Designing a minibinder against a GNAT family N-acetyltransferase

The target, a GNAT family N-acetyltransferase from Luteimonas: MAMPLQTRSLRLRPLAESDETFYCRLYSDAAVLTRVGPPLTQEAAQGAFKRVLRQVAATPPRSHYWMLYAGVADAPLGLMALVPDRDDPTSAEVGVLLLPDAQGQGYATEAIAALADSVFAVPGLQRLWTRHASGHGAAVGLMRRLGFVAGPGASDAGAQSRWQLLRGDWSATRS

The starting binder: KQDFGEEGFFILQKLKLFIQESKENGDSYEESKAKAKKWLDDNGIDPDAFFEYYPDDLEKELN

Modelled complex:
């Protein structure tokens, strides 16, 4: 089970079965899914949720998901996931999806920093990584603020930029 | 070209798990690939564009 995390602005609670309604709404709401086609069907979203629950409930967990909340608010702002690489258990990909009105406020930066603090405080992961479309902007700024560096093949494929954060580098920054 | 933003990462994880289930049910490489493309199409996501955007992830999952 993933550990709860807390930051200055956020509470991050591990995904639970009770989150199905929000999870399904997040992926079926056209206002949320602005960069993909039409929203997922209710059936597809429900099926995906059940599959994710099996991953997070496994012993040991096969992936980790958090619901994100601002301060004391009862309504979630979005979701963060940490998915271990299939071929390298010391490496994991991180992703954050925020509702539109939660974007642009530094919440993704806070969430990823809290995750890095948590996972690099114990033995296990050596590397967090992420990717985004090769265009610049907020994603590049976020990565640089957090101390991510260009990952392998970051600009070679052209479609996506890859960024990585290494345990040793993160620990040195926090000392 | 089409990018899939932060949503794409979460769609990819859903599709990977869908493919894993297809394979656990005994589907062949070609059957699982066809089902994955249908899943994307049924959900309004261009299958060719998505496979082109995440080619290594999806091929690894199908094999």
């Amino acid at each position: 089970m993933a550990m709860p995390l807390q930051t200055r602005s956020l509470r991050l609670r591990p995904l639970a079965e009770s989150d199905e309604t929000f999870y399904c709404r997040l992926y079926s709401d056209a206002a949320v899914l602005t960069r993909v086609g039409p929203p997922l069907t209710q059936e597809a979203a429900q099926g995906a949720f059940k599959r994710v629950l099996r991953q997070v409930a496994a012993t040991p967990p096969r992936s980790h998901y958090w619901m994100l909340y601002a301060g004391v608010a009862d309504a979630p702002l979005g979701l963060m996931a940490l998915v271990p690489d299939r071929d390298d258990p010391t490496s994991a990909e991180v992703g954050v999806l925020l509702l539109p009105d939660a974007q642009g406020q530094g919440y993704a930066t806070e969430a990823i920093a809290a995750l890095a603090d948590s996972v690099f405080a114990v033995p296990g992961l050596q590397r967090l990584w992420t990717r985004h479309a090769s265009g610049h902007g907020a994603a590049v700024g976020l990565m640089r603020r957090l101390g991510f560096v260009a990952g392998p093949g970051a600009s070679d494929a052209g479609a996506q930029s890859r960024w990585q954060l290494l345990r040793g580098d993160w620990s040195a920054t926090r000392s | 070209k089409q990018d899939f933003g932060e949503e794409g990462f979460f769609i990819l994880q859903k599709l990977k798990l869908f493919i894993q289930e297809s394979k656990e049910n005994g589907d062949s490489y070609e059957e699982s690939k066809a089902k994955a493309k249908k899943w994307l199409d049924d959900n309004g996501i261009d299958p060719d564009a998505f496979f082109e955007y995440y080619p290594d992830d999806l091929e690894k999952e199908l094999n």

Every structure and outcome here is computed, and none has been confirmed by experiment.

1. Q: Is the binder mutation E7Y a predicted gain, loss or wash? A: A gain. In the binder's first helix, E7 lies against target L33, V36 and L97 and hydrogen-bonds to the backbone of T34 and R35. Y7 instead lies along V36, G37 and P38, bonding to the P38 backbone. An uncharged ring with a polar tip probably suits this largely nonpolar loop better than a carboxylate. E7Y enters the baseline, the best design so far.

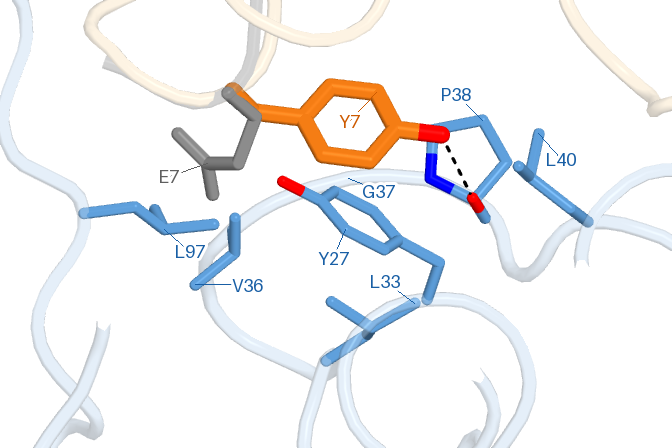
E7Y beside target V36, G37 and P38, with the old side chain gray, the new one orange and target residues blue. Here and below, any dashes link polar atoms that lie close in one sampled model; the text counts only contacts that most of the models share.

2. Q: Do L17W and G44E do anything to predicted binding? A: Yes, they weaken it sharply. W17, in the first helix, meets the same target residues as leucine: R51, V52 and Q55. E44 presses against target P38, which the loop glycine only grazes, and binder Y7 loses G37 and P38. The glutamate may crowd that loop, though tryptophan could also be responsible. Both are dropped.

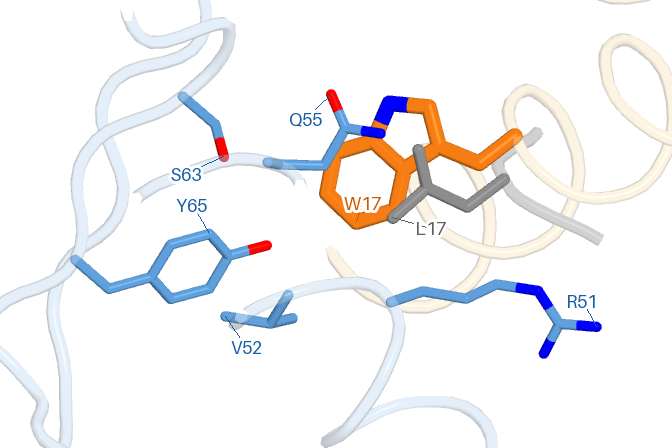
L17W with target R51, V52 and Q55.

3. Q: Are Y7F and Y54L predicted to raise, lower or preserve binding? A: They lower it greatly, and the binder can no longer be placed reliably. Phenylalanine lacks the hydroxyl that lets Y7 bond to the target backbone, while leucine replaces a loop aromatic resting on target R131. Either loss could matter, and the baseline keeps both tyrosines.

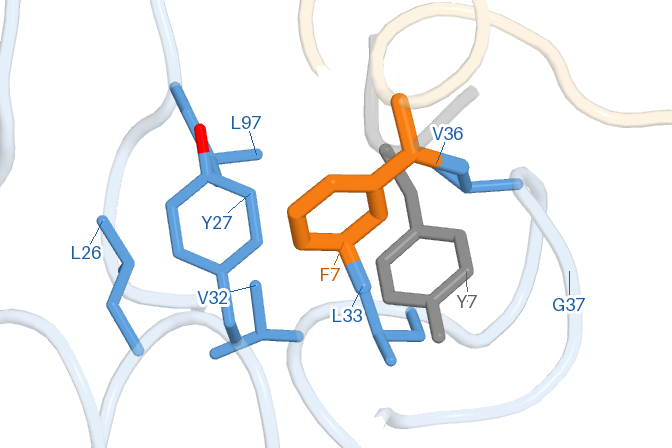
Y7F near target L33, V36, G37 and L97.

4. Q: A quick check on F4Y, Q20R and N25D: predicted gain, loss or wash? A: A loss. Binder positions 4 and 25 have no consistent target contact before or after. In the first helix, Q20 skims target Q55, whereas R20 sits close to target R86. Repulsion between the arginines may contribute in this pose, but the three mutations cannot be separated. None is kept.

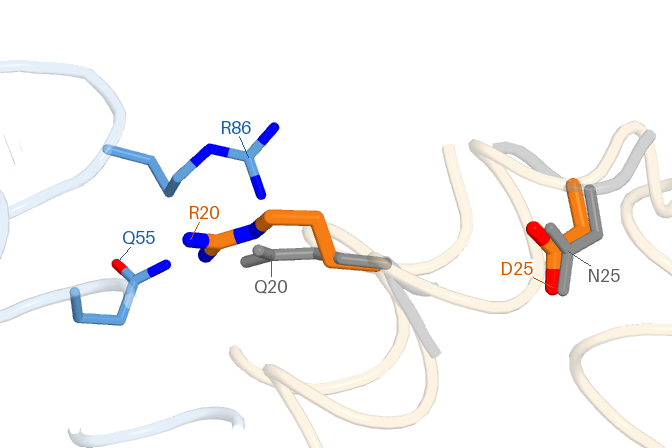
Q20R and N25D with target Q55 and R86.

5. Q: Does the pair E21Q and Y54Q change predicted binding at all? A: Yes, it weakens it severely, leaving no trustworthy placement. In the baseline, first-helix E21 forms salt bridges with target R51 and R54, and Y54 leans on target R131. Glutamine supplies neither the charge nor the ring, so two separate anchors are plausibly lost at once. The baseline stands.

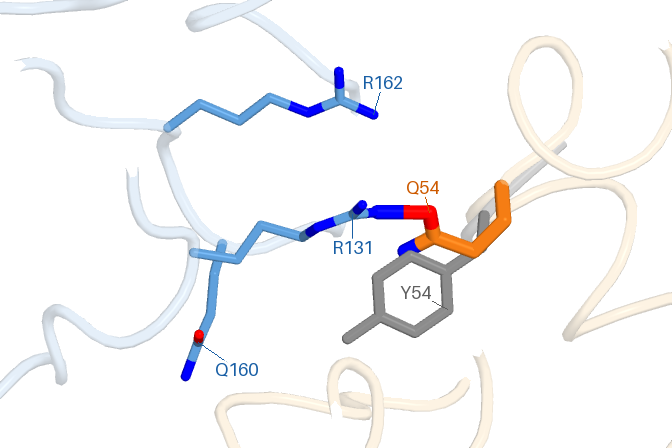
Y54Q with target R131, Q160 and R162.

6. Q: Should F4Y, E6G and I45Y raise, lower or preserve modelled binding? A: They lower it. First-helix E6 touches target V96 and L97 and hydrogen-bonds to H132, while G6 only brushes V96. Y4 makes no lasting contact. Loop residue Y45 meets target P38 more fully than isoleucine, as binder Y7 trades P38 for L97. Glycine removes contact and tends to loosen helices, making it a plausible but unproven cause. The set is discarded.

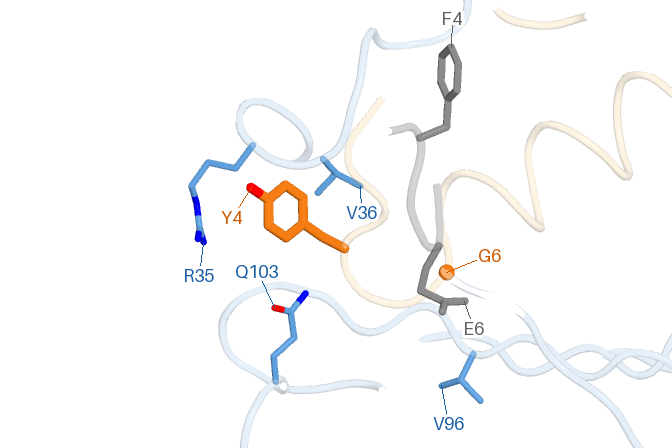
F4Y and E6G near target R35, V36, V96 and Q103, with the old binder laid onto the new pose.

7. Q: And E6W: gain, loss or wash in the prediction? A: A wash. Tryptophan keeps target V96, gives up L97 and the H132 hydrogen bond, and reaches G95, A108, I112, L142 and M143, with a hydrogen bond to T130. The added nonpolar contact may merely offset what is lost, so more contact need not mean a better design. E6 stays.

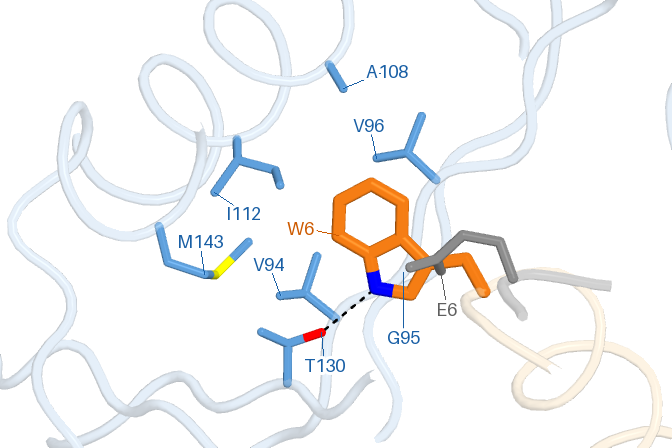
E6W among target G95, V96, A108, I112, T130 and M143.

8. Q: Do F4Y and K14A have any effect on predicted binding? A: Yes, they strengthen it. First-helix K14 lies among target Y23, Y27, L40 and A48, hydrogen-bonding to both tyrosines; A14 only just reaches A48. Y4 grazes target V36. Binder F18 and E21 settle against target R51 and binder W39 against L40, though Y7 leaves P38. Removing a long, charged side chain from a fairly nonpolar spot may let the helix seat better, but K14A is not tested alone. Both join the baseline.

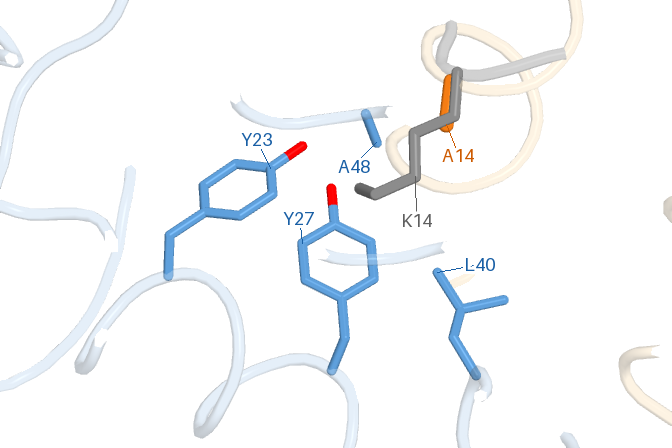
K14A with target Y23, Y27, L40 and A48.

9. Q: On its own, does Q20R raise, lower or preserve predicted binding? A: It preserves it. R20 hydrogen-bonds to target Q55, which glutamine only skims, while binder Y7 loses its packing against target Y27. The close approach to R86 from round 4 does not recur on this baseline, so arginine here is not inherently harmful. Q20 remains.

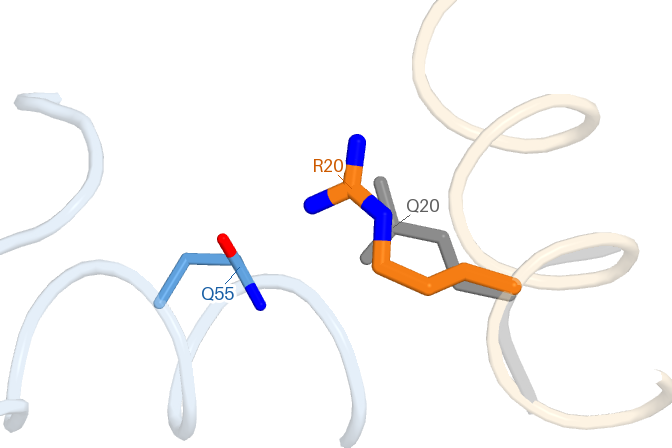
Q20R beside target Q55.

10. Q: Does Q13I come out as a computed gain, loss or wash? A: A wash. Both glutamine and isoleucine reach from the first helix to V83 on a target strand. Making this contact more hydrophobic brings no new partner, which suggests a tolerant position. The baseline keeps Q13.

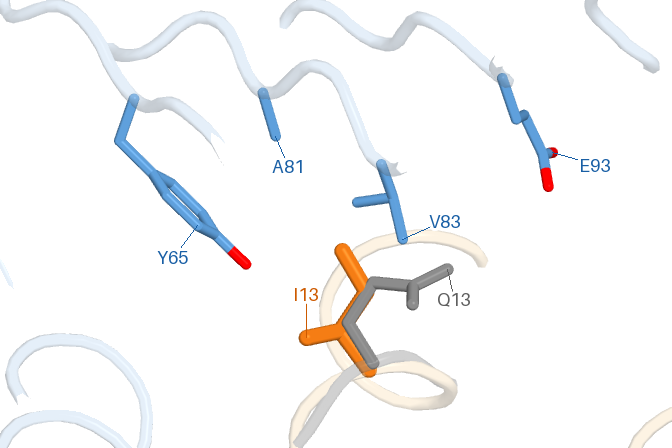
Q13I with target Y65, A81, V83 and E93.

11. Q: Do D3L and F10Y make any difference to modelled binding? A: Yes, they weaken it. Near the binder's N terminus, L3 loses the aspartate's contact with target A133. First-helix F10 fills a pocket of target Y27, Y65, L79, M80, A81, G95, V96 and L97. Y10 loses M80 and V96 but hydrogen-bonds to the backbone of L79, A81 and G95. Those bonds may not repay burying a hydroxyl, although D3L could share the blame. Neither is adopted.

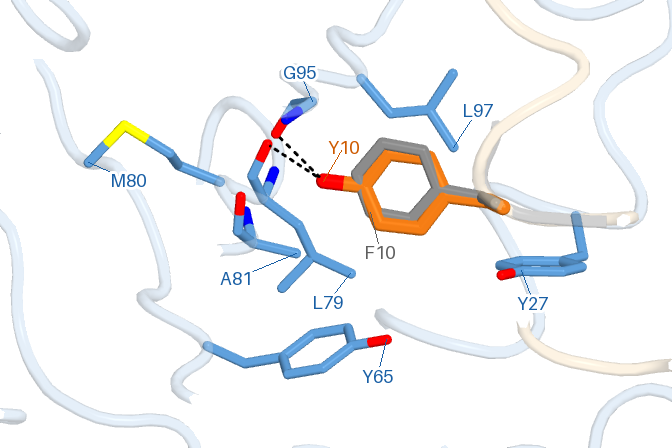
F10Y among target Y27, Y65, L79, A81, G95 and L97.

12. Q: Are Q2W, E6F and F10W expected to raise, lower or preserve binding? A: They preserve it. W2 loses the glutamine's hydrogen bond to the target V36 backbone. F6 trades target V96 for H132, A139, L142 and M143. W10 retains all of phenylalanine's pocket contacts, and its backbone bonds to target Y27. The pocket seems able to hold a larger ring, though gains and losses may cancel. The baseline is unchanged.

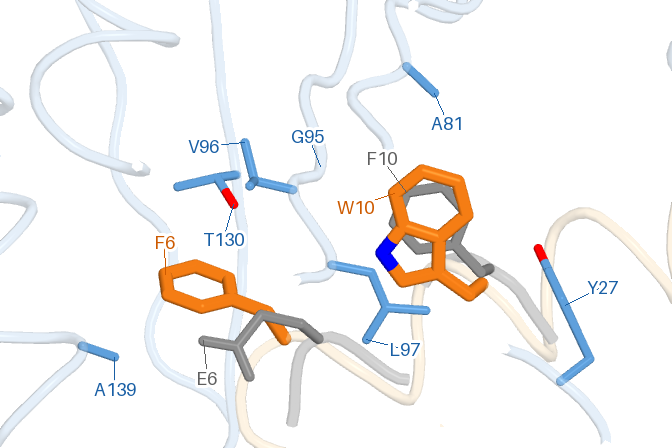
F10W and E6F with target Y27, A81, G95, V96, L97 and A139.

13. Q: What is the forecast for E21Q, N43F and D57W: gain, loss or wash? A: A heavy loss, with no dependable binding pose. The mutations remove the charges that pair E21 with target R51 and R54, and fourth-helix D57 with target R131. They also replace second-helix N43, which touches target L40 and hydrogen-bonds to T41. Losing so many polar anchors probably explains the result, without singling one out. All are rejected.

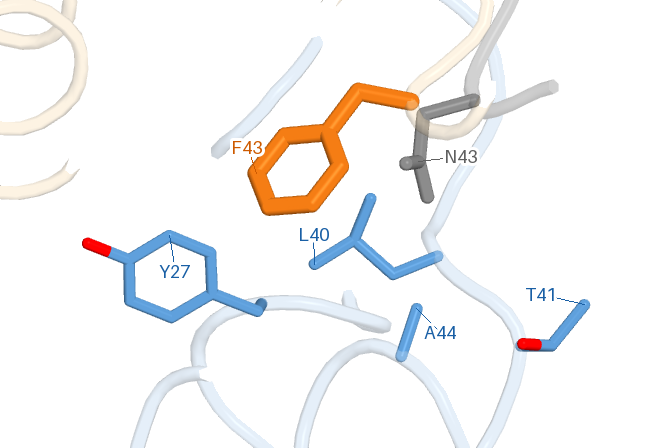
N43F near target L40, T41 and A44.

14. Q: Do L17Y, N25D and I45Y do anything to predicted binding? A: Yes, they strengthen it. Y17 keeps leucine's contacts with target R51, V52 and Q55 and adds hydrogen bonds to S63 and Y65, which W17 does not make in round 2. Y45 stays against target P38 and now bonds to its backbone. D25 has no regular target partner. Each tyrosine appears to preserve packing while adding a polar anchor, though their shares are unknown. All three enter the baseline.

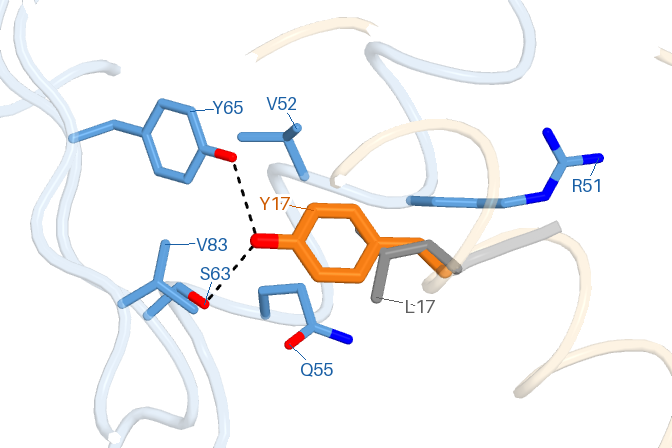
L17Y with target R51, V52, Q55, S63 and Y65.

15. Q: Do E21D and Y45N raise, lower or preserve computed binding? A: They lower it. D21 still forms salt bridges with target R51 and R54. N45, however, loses the hydrogen bond to target P38 and scarcely reaches that residue. The contacts point to the missing tyrosine, although the shorter acid may also have poorer geometry. E21 and Y45 stay.

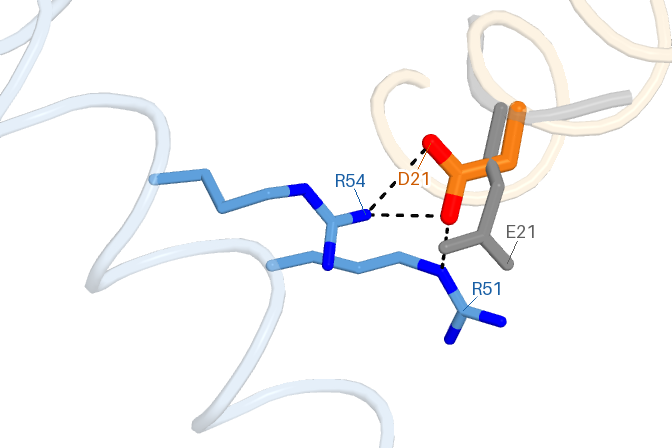
E21D with target R51 and R54.

16. Q: Are Y45E and K60D a predicted gain, loss or wash? A: A large loss. E45 finds a salt bridge with target R35 but abandons P38. In the fourth helix, K60 pairs with target D87 and bonds through its backbone to R86; D60 loses both interactions and only brushes R86. The new ion pair apparently cannot make up for the losses at the two sites. Neither mutation is carried forward.

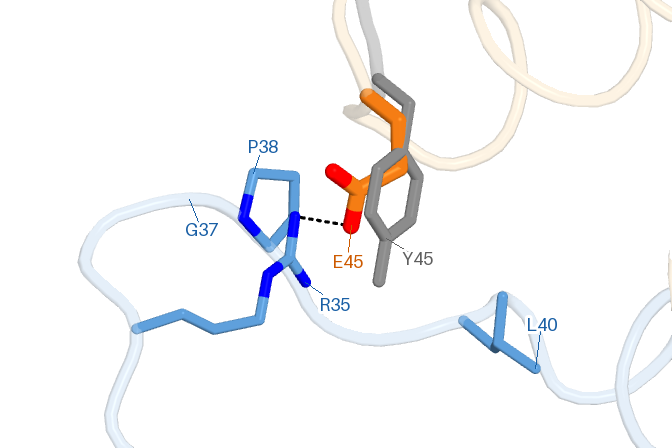
Y45E with target R35, G37, P38 and L40.

17. Q: Is predicted binding affected by F9V and E61F? A: Yes, it is much weaker, and the binder shifts. First-helix F9 spreads across target strand residues A81, V83, E93, V94 and G95, while the smaller valine reaches only E93. F61, in the fourth helix, loses the glutamate's salt bridge to target R86 and finds no replacement. Lost packing and lost charge pairing may both contribute. The baseline holds.

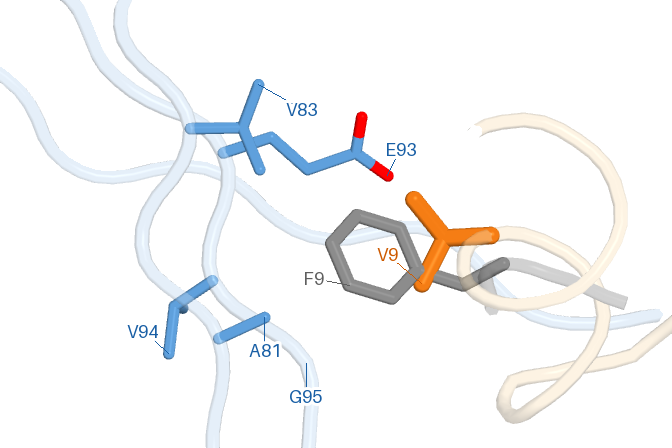
F9V with target A81, V83, E93, V94 and G95.

18. Q: In the model, do Y7F and F10Y raise, lower or preserve binding? A: They lower it markedly. In this baseline Y7 hydrogen-bonds to the backbone of target Y27 and L40. F7 keeps L33, V36 and L97 but loses those bonds and the packing with Y27 and G37. Y10 bonds to the target backbone at L79 and G95 while losing Y65 and A81. Together with rounds 3 and 11, this suggests a hydroxyl suits position 7 but not 10, though neither swap is isolated. Both are dropped.

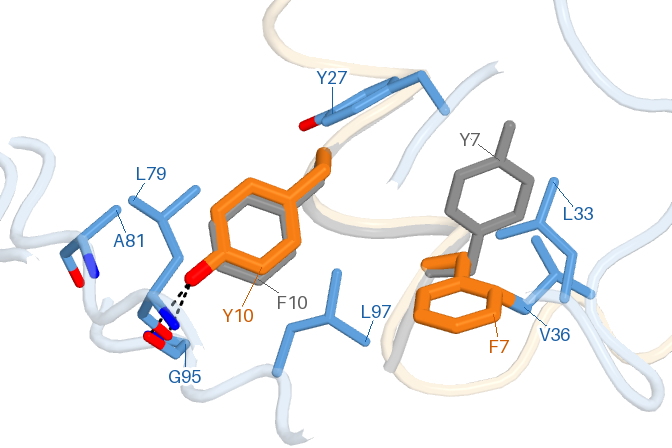
F10Y and Y7F with target Y27, L33, V36, L79, A81, G95 and L97.

19. Q: Do D3Q, F10S and E21Y add up to a predicted gain, loss or wash? A: A steep loss, with the binder displaced. Q3 leaves target A133 and only skims V36 and Q103. S10 makes none of phenylalanine's pocket contacts, and Y21 gives up the salt bridges to target R51 and R54. Emptying the pocket while removing that charge is the likely cause, and a new bridge from binder D57 to target R162 does not rescue it. The baseline is retained.

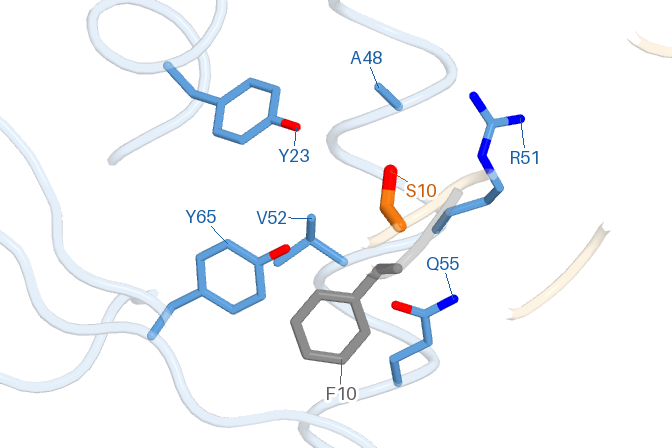
F10S with target Y23, A48, R51, V52, Q55 and Y65, with the old binder laid onto the new pose.

The best design comes from round 14 and carries F4Y, E7Y, K14A, L17Y, N25D and I45Y. It is predicted to bind far better than the start, with a confidently modelled interface.

Its sequence: KQDYGEYGFFILQALKYFIQESKEDGDSYEESKAKAKKWLDDNGYDPDAFFEYYPDDLEKELN

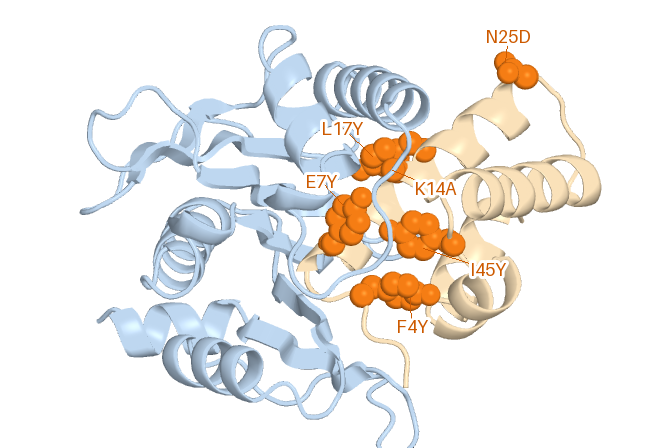
The final complex, with the target pale blue, the binder pale orange and side chains that differ from the start as orange spheres.

What does this target want from a binder? The predictions favor an aromatic core on the first helix: F9 across the target strands around A81 and G95, and F10 in the pocket by target Y27, L79 and L97, where tryptophan also seems tolerated. They favor tyrosine where a ring can pack while its hydroxyl finds a partner: position 7 by the target loop around V36, position 17 by target S63 and Y65, and position 45 by target P38. Only E7Y improves the prediction as a lone mutation; the case for these other tyrosines, and for a small residue at 14, rests on combinations.

Around that core, the favored designs match the target's charges, with binder E21 facing R51 and R54, D57 facing R131, K60 facing D87 and E61 facing R86. They also keep binder N43 bonded to target T41 and Y54 against target R131. The predictions disfavor combinations that shrink the core aromatics, strip the hydroxyl from 7, add one at 10 or remove those polar anchors. Extra bulk at 6, isoleucine at 13 and arginine at 20 bring no predicted benefit on their own.